Student: The site I'm looking at centres on a phenylalanine in a phage-related DNA binding protein from Lactobacillales, and the binder is a nanobody.

The target sequence is: MLVNLINEKKNKKITSKQIANLLNTREATISDKLNGKSRFSFDEAITIQKVFFPEYKLEYLFKHDE

The starting nanobody is: QVQLVETGGGLVQAGGSLRLSCAASGSTFSDYNMGWFRQAPGKEREFVATISGSGGSTYYADSVKGRFTISRDNGKNMVYLQMHSLKPEDTAIYYCAAWDKDGFTDIFYAEYWGQGTQVTVSS

Predicted starting complex, target first:
């Protein structure tokens, strides 16, 4: 589960729909990746950081939490 | 299984340049995202730079952005870290690391690590 990304997404009121639109994918796919059921690609993670979270470090947002 | 061996470390004066190399052996090299980390004495290991399996995407820690360049040569199974404008704060053991190309969950959760190469920057 990507706890830091989920928390910062909530704080900035960025929706899973906005992320899904950015990545040209479905909201269900974003939900699975946020919850750790599947993984973002390296390119997807960079795109999310640059567009929605440029003030946060990639290593903080995508820190693995067991 | 992948084995990673770093070379190119050494002593360099502040303001100088150094190029680190990481030779990868084993599995298909392009299947892995690659990166560099560093650890100074008494400090936590810190992220430096990463490059995607294709070489199309790079990402840098703020502390090295504009000074360091990561690159890869998939034909030679090599990853490089070109360092310019070196500072005493850059003194550390530098580690090469690899992640599965199919996912990116945690930048510190690399599947494979090298043994490291020492970089020492004197004032």
């Amino acid at each position: 589960m990507l706890v830091n990304l989920i928390n910062e997404k909530k704080n900035k009121k960025i929706t899973s729909k906005q992320i899904a639109n950015l990545l040209n994918t479905r909201e269900a796919t974003i939900s699975d990746k946020l919850n750790g059921k599947s993984r973002f690609s390296f390119d997807e993670a960079i795109t999310i950081q640059k567009v929605f979270f440029p003030e946060y470090k990639l290593e903080y947002l995508f820190k693995h939490d067991e | 299984q992948v084995q990673l061996v770093e070379t190119g470390g050494g002593l360099v004066q502040a303001g100088g340049s150094l190029r680190l190399s990481c030779a990868a052996s084993g599995s298909t090299f392009s299947d892995y995202n690659m990166g560099w980390f560093r650890q100074a004495p008494g400090k936590e290991r810190e992220f430096v730079a990463t490059i995607s399996g294709s070489g199309g995407s790079t990402y840098y820690a703020d502390s090295v952005k504009g000074r360091f360049t990561i690159s890869r040569d998939n034909g030679k199974n090599m990853v490089y870290l070109q360092m310019h404008s070196l500072k005493p704060e850059d003194t550390a053991i530098y580690y090469c690391a690899a992640w599965d190309k199919d996912g990116f969950t945690d930048i510190f959760y690399a599947e494979y690590w090298g043994q490291g190469t020492q970089v020492t920057v004197s004032s």

Tutor: That is the target's F42, numbering sequentially along each chain rather than by an antibody scheme. All structures and outcomes here are computed, not measured. At the start, the binder's N33, T50, S52 and F104 surround F42, its S57 hydrogen-bonds to target D43, and its Y59 lies against target I46 and L58. Each candidate is compared with the best design so far, the template.

Student: If we swap in I51V and Y59F in CDR2, does the binder hold on any differently?

Tutor: Yes, it is predicted to lose hold. Binder I51 only grazes target F42, while Y59 hydrogen-bonds to the target's L58 backbone. Removing the tyrosine hydroxyl may matter, but the mutations come together and yield no reliable pose.

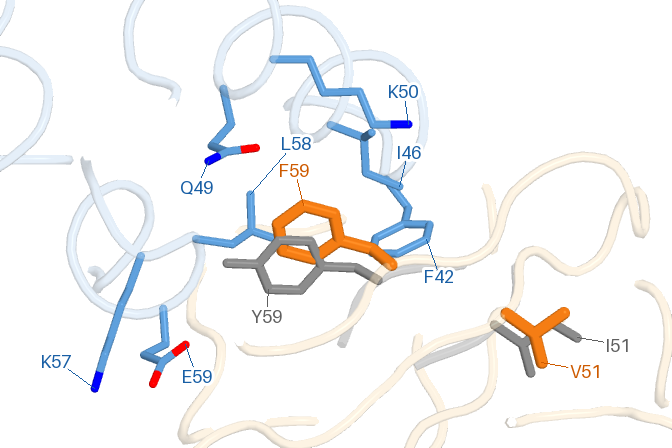
Y59F and I51V near target F42, I46 and L58, with old side chains gray, new ones orange and target residues blue. Only one of the repeated predictions is pictured each time, with dashes for its possible hydrogen bonds; the text counts only contacts that most of the models share.

Student: How should N33T in CDR1 with S57N in CDR2 rank against the template?

Tutor: Above it in predicted binding, so both are carried forward. T33 still rests on target F42. N57 keeps the hydrogen bond to D43 and, being longer than serine, also reaches F42. Binder Y59 gains contact with F42 and a hydrogen bond to target E59. Neither mutation can take sole credit.

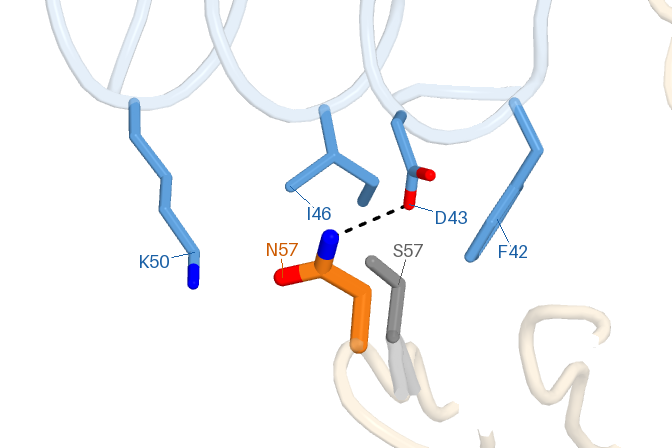
S57N beside target F42, D43 and I46.

Student: Could E111Y in CDR3 give a tighter hold?

Tutor: No, the predicted hold stays similar, and the template stands. Neither side chain steadily touches the target. Binder D106 loses contact with target K63 and H64, at no evident cost.

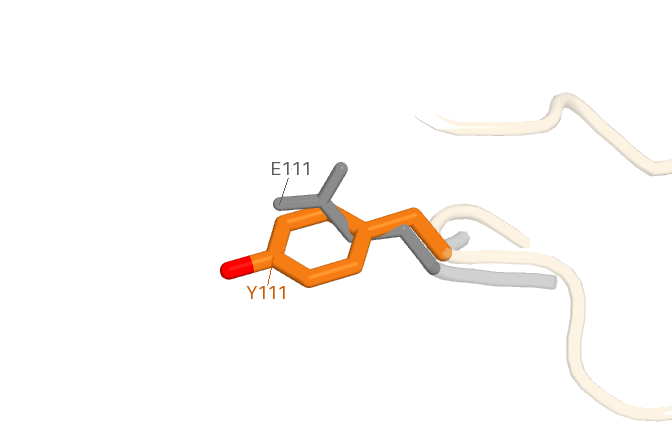
E111Y, with no target residue close enough to draw.

Student: What verdict would you give F104L in CDR3?

Tutor: Unfavourable; predicted binding goes down. The ring lies against target S41, F42 and A45, whereas leucine makes only a backbone hydrogen bond with F40. Binder D106 also lets go of K63 and H64. A branched side chain probably covers this patch less well than a flat ring.

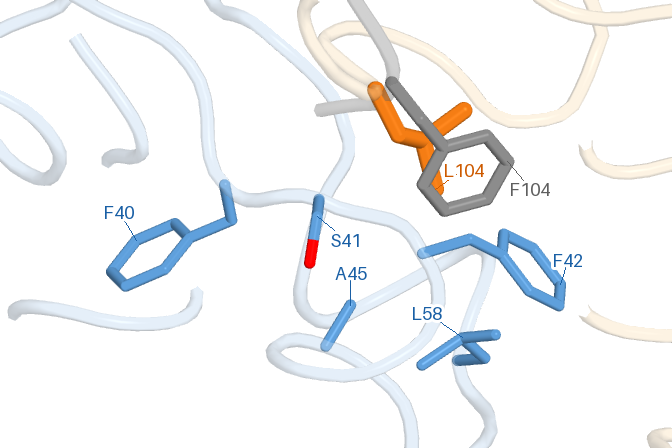
F104L beside target F40, S41, F42 and A45.

Student: Does swapping in T58L in CDR2 change the hold?

Tutor: Not really; it is modelled as about the same, so we keep the template. Threonine merely brushes target F42 and leucine makes no lasting contact, so the extra hydrophobic surface seems to go unused.

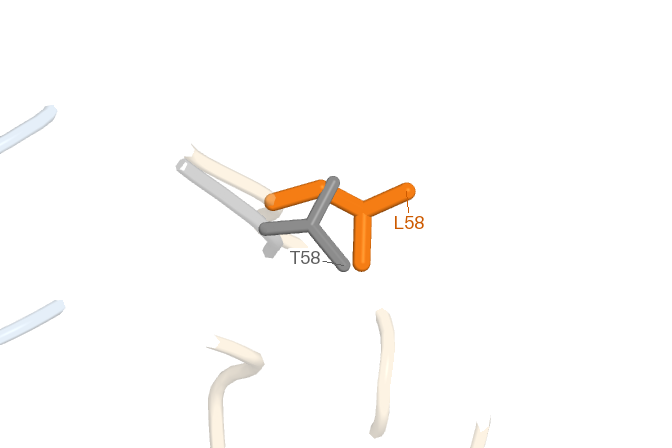
T58L, with no target residue within drawing range.

Student: Where should Y59I rank?

Tutor: Below the template, by prediction. The tyrosine rests on target F42, I46 and L58, and hydrogen-bonds to E59 and the L58 backbone. Isoleucine has neither its reach nor its hydroxyl, a plausible explanation, though there is no dependable pose to check.

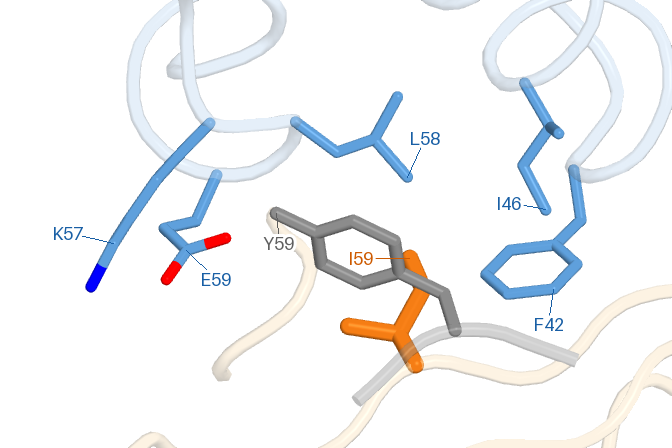
Y59I near target F42, I46, L58 and E59.

Student: Could F104K tighten the hold?

Tutor: No, a looser hold is expected. A flexible, charged chain replaces the ring that covers target S41, F42 and A45. The pose is uncertain, but I infer that this largely nonpolar patch offers little to a charge.

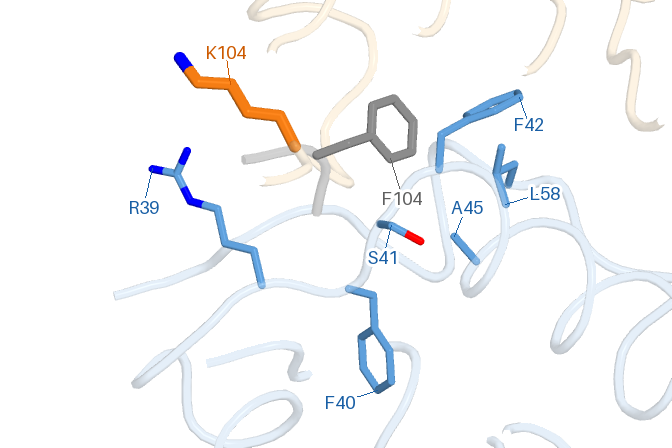
F104K near target S41, F42 and A45.

Student: What is your verdict on Y59K?

Tutor: Strongly unfavourable; predicted binding falls a long way. Lysine could in principle pair with target E59, but no trustworthy pose emerges. Trading the ring on F42, I46 and L58 for a charge probably costs more than such a pairing could return.

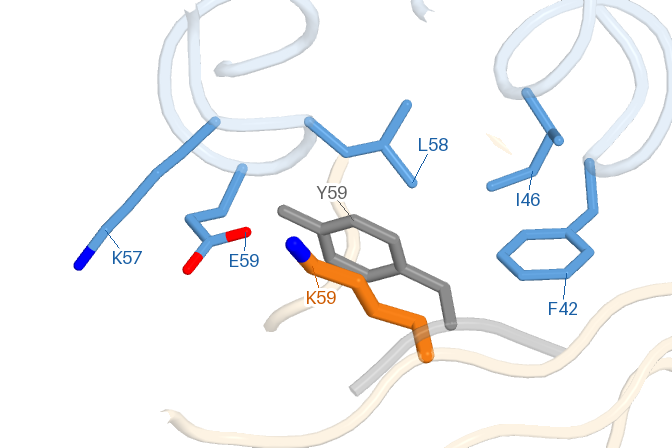
Y59K near target F42, I46, L58 and E59.

Student: If we swap in T58S with Y59F, does the hold change?

Tutor: Yes, it is predicted to loosen, and the pose is again unresolved. Binder T58 hardly touches the target and tolerates leucine, so suspicion falls on Y59F, which keeps the ring but drops the hydroxyl. Both candidates containing it do worse, although neither isolates it.

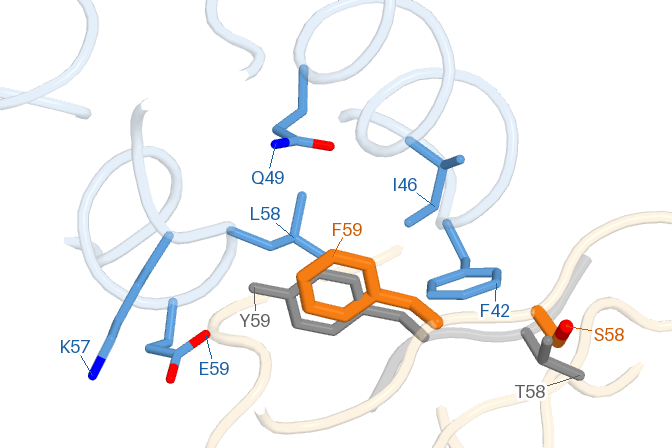
Y59F and T58S near target I46, L58 and E59.

Student: How should I107F, F108N and E111Y, all in CDR3, rank together?

Tutor: Far above the template in predicted binding, and all are carried forward. I107 touches only target E59, but F107 spans F42, L58 and E59 and makes a backbone hydrogen bond with F62. F108 skims E59, whereas N108 rests against it and hydrogen-bonds to its backbone. Y111 still makes no steady contact. Since E111Y alone is neutral, the gain probably comes from the other two, whose shares we cannot separate.

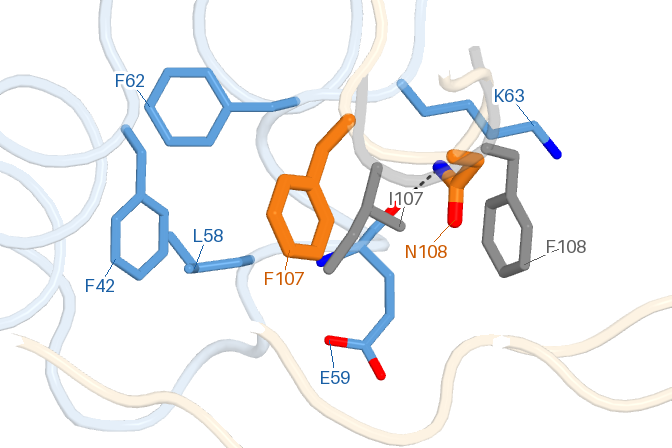
I107F and F108N beside target F42, L58, E59 and F62.

Student: Could A110P in CDR3 give a tighter hold?

Tutor: Yes, a much tighter one is predicted, and this becomes the template. Neither alanine nor proline steadily touches the target, though the binder's framework residue F47 now meets target E59. That hardly explains so large a gain. Proline restricts the backbone and may steady the loop in a useful shape.

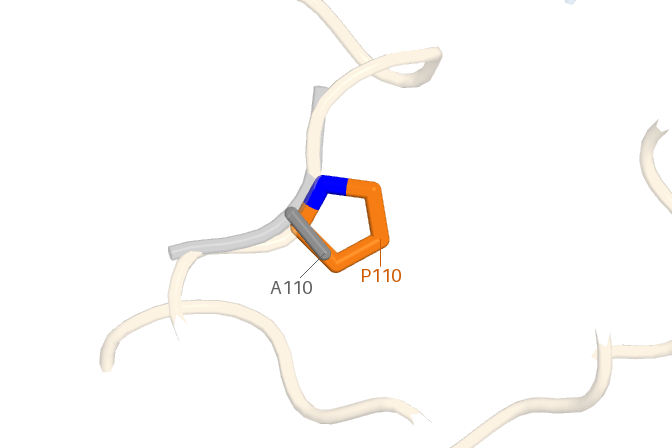
A110P, with no target residue near enough to show.

Student: What verdict does F107L get?

Tutor: Very unfavourable; computed binding drops sharply. Leucine keeps the contacts with target L58 and E59 and the backbone bond to F62, but no longer reaches F42. Binder Y59 also loses its hydrogen bond to E59, and N108 its packing there. The ring seems to help seat its neighbours.

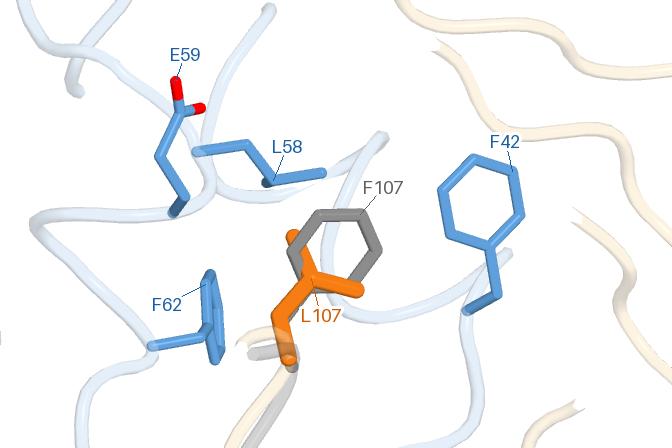
F107L beside target F42, L58, E59 and F62.

Student: If we swap in T33E, D102T and F104Y, does the binder hold on differently?

Tutor: Yes, it is predicted to lose much of its hold. In the template, T33 sits on target F42, D102 grazes R39, and F104 nestles among F40, S41, F42, A45 and F62. A charge beside F42 or a hydroxyl in that snug space could each hurt, but with combined mutations and no credible pose, the cause stays open.

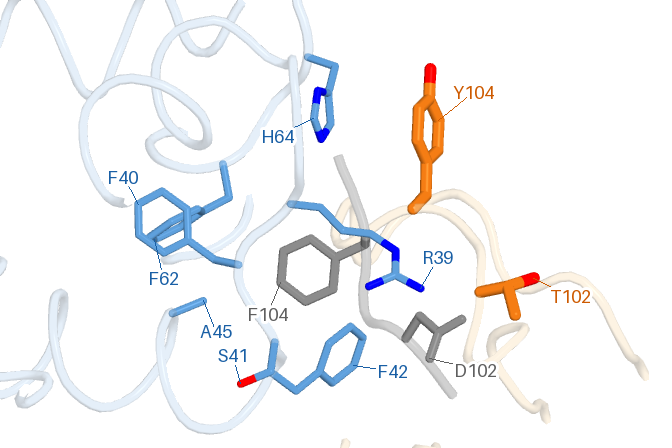
F104Y and D102T near target R39, F40, F42 and F62.

Student: How should T50I in CDR2 with F107W rank?

Tutor: Far below the template in the predictions. I50 touches target F42 as threonine does. W107 keeps L58 and E59 but loses F42 and the backbone bond to F62, while binder F104 slips off F40 and A45. Tryptophan may be too bulky, though T50I could share the blame.

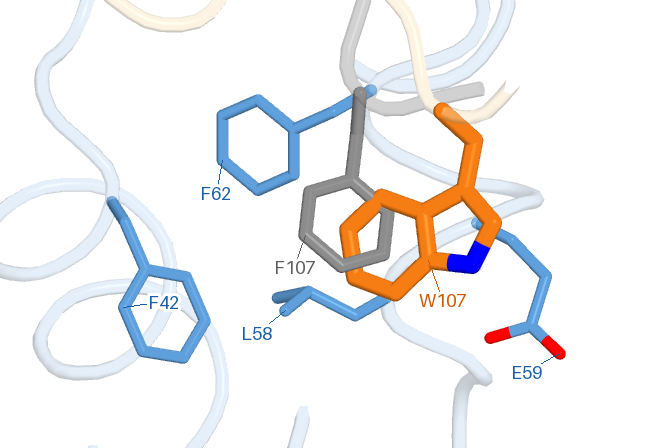
F107W beside target F42, L58, E59 and F62.

Student: Could T50K with F104L tighten the hold?

Tutor: No, it is expected to be far looser. K50 still touches target F42, but L104 retains only F62 from the ring's broad footprint, and binder F107 loses F42. F104L already does worse alone on an earlier template, so it probably contributes; the lysine's share is unclear.

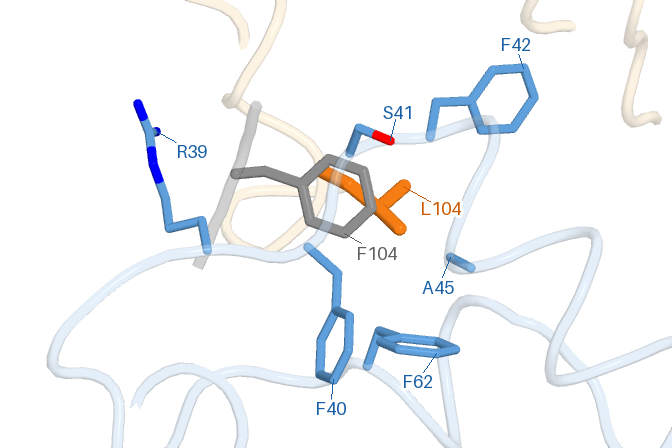
F104L near target F40, F42, A45 and F62.

Student: What verdict would you give D106E in CDR3?

Tutor: Markedly unfavourable; predicted binding falls steeply. Glutamate keeps the charge and still meets target K63 and H64, but loses aspartate's hydrogen bond to the H64 backbone. Binder N108 also loses its bond to the E59 backbone. The extra methylene probably spoils the spacing and shifts the loop.

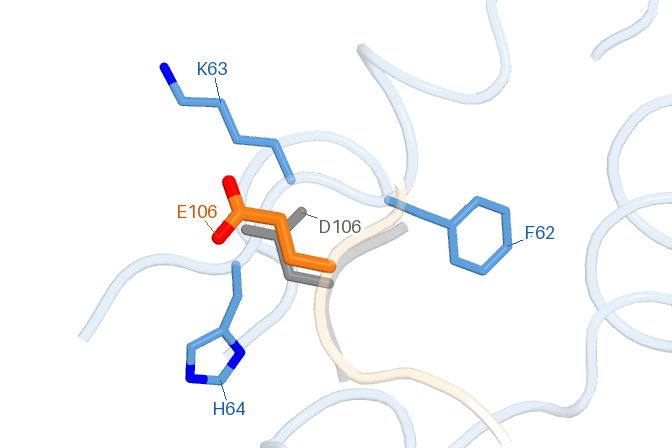
D106E beside target F62, K63 and H64.

Student: Does swapping in G103P in CDR3 alter the hold?

Tutor: Yes, the modelled hold is much weaker. Glycine only skims target R39, F40 and S41, and proline only R39. The larger changes lie nearby: binder D100 loses its salt bridge with R39, F104 its backbone bond with F40, and Y59 its contact with F42. New contacts with target Q49 and K50 do not compensate. The loop may need a backbone shape here that proline cannot adopt.

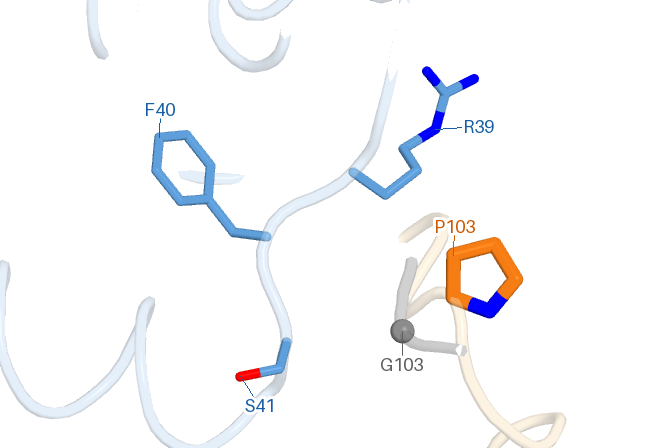
G103P near target R39, F40 and S41.

Student: Where should F107M rank?

Tutor: Far below the template in predicted binding. Like leucine, methionine keeps target L58, E59 and the backbone bond to F62 but misses F42, and binder Y59 and N108 again lose contacts with E59. Being hydrophobic is apparently not enough here.

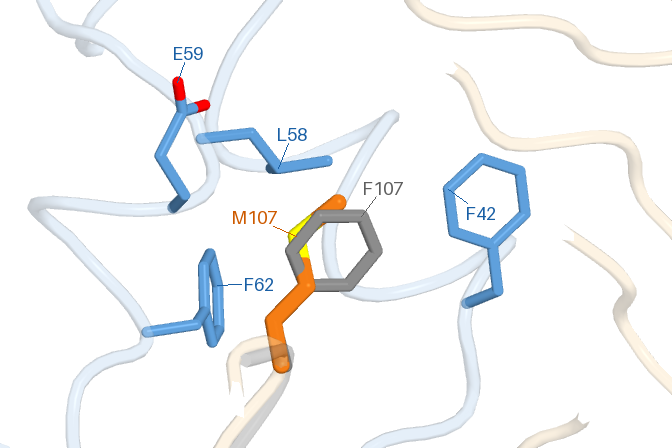
F107M beside target F42, L58, E59 and F62.

Student: Which design comes out best overall?

Tutor: The one carrying N33T, S57N, I107F, F108N, A110P and E111Y. It is predicted to bind far better than the start, with a confidently modelled interface.

Its sequence is: QVQLVETGGGLVQAGGSLRLSCAASGSTFSDYTMGWFRQAPGKEREFVATISGSGGNTYYADSVKGRFTISRDNGKNMVYLQMHSLKPEDTAIYYCAAWDKDGFTDFNYPYYWGQGTQVTVSS

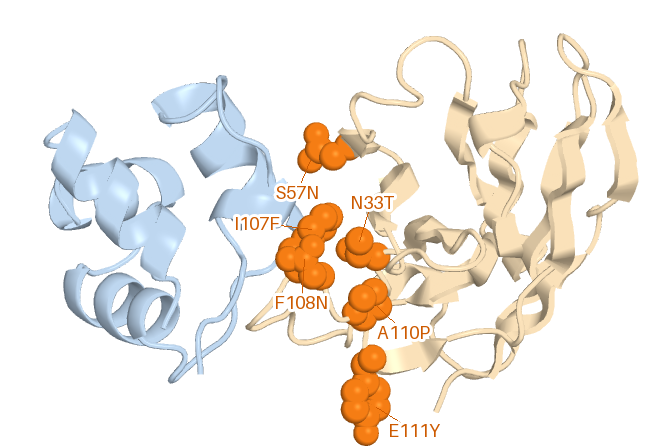
The final complex, with the target pale blue, the binder pale orange and side chains that differ from the start as orange spheres.

Student: So what does this target want from a binder?

Tutor: The predictions favour enclosing target F42 with the binder's aromatic Y59, F104 and F107, bordered by the small polar T33, T50, S52 and N57. Position 59 prefers tyrosine, probably because it both packs and hydrogen-bonds, while phenylalanine fares best among the side chains tried at 104 and 107.

Around that core, the favoured design has short polar side chains: binder N57 to target D43, D100 to R39, D106 to the H64 backbone and N108 to the E59 backbone. Proline is favoured at 110, while 58 and 111 appear tolerant. The predictions argue against replacing the central rings with aliphatic or charged side chains, lengthening D106, or putting proline in place of G103.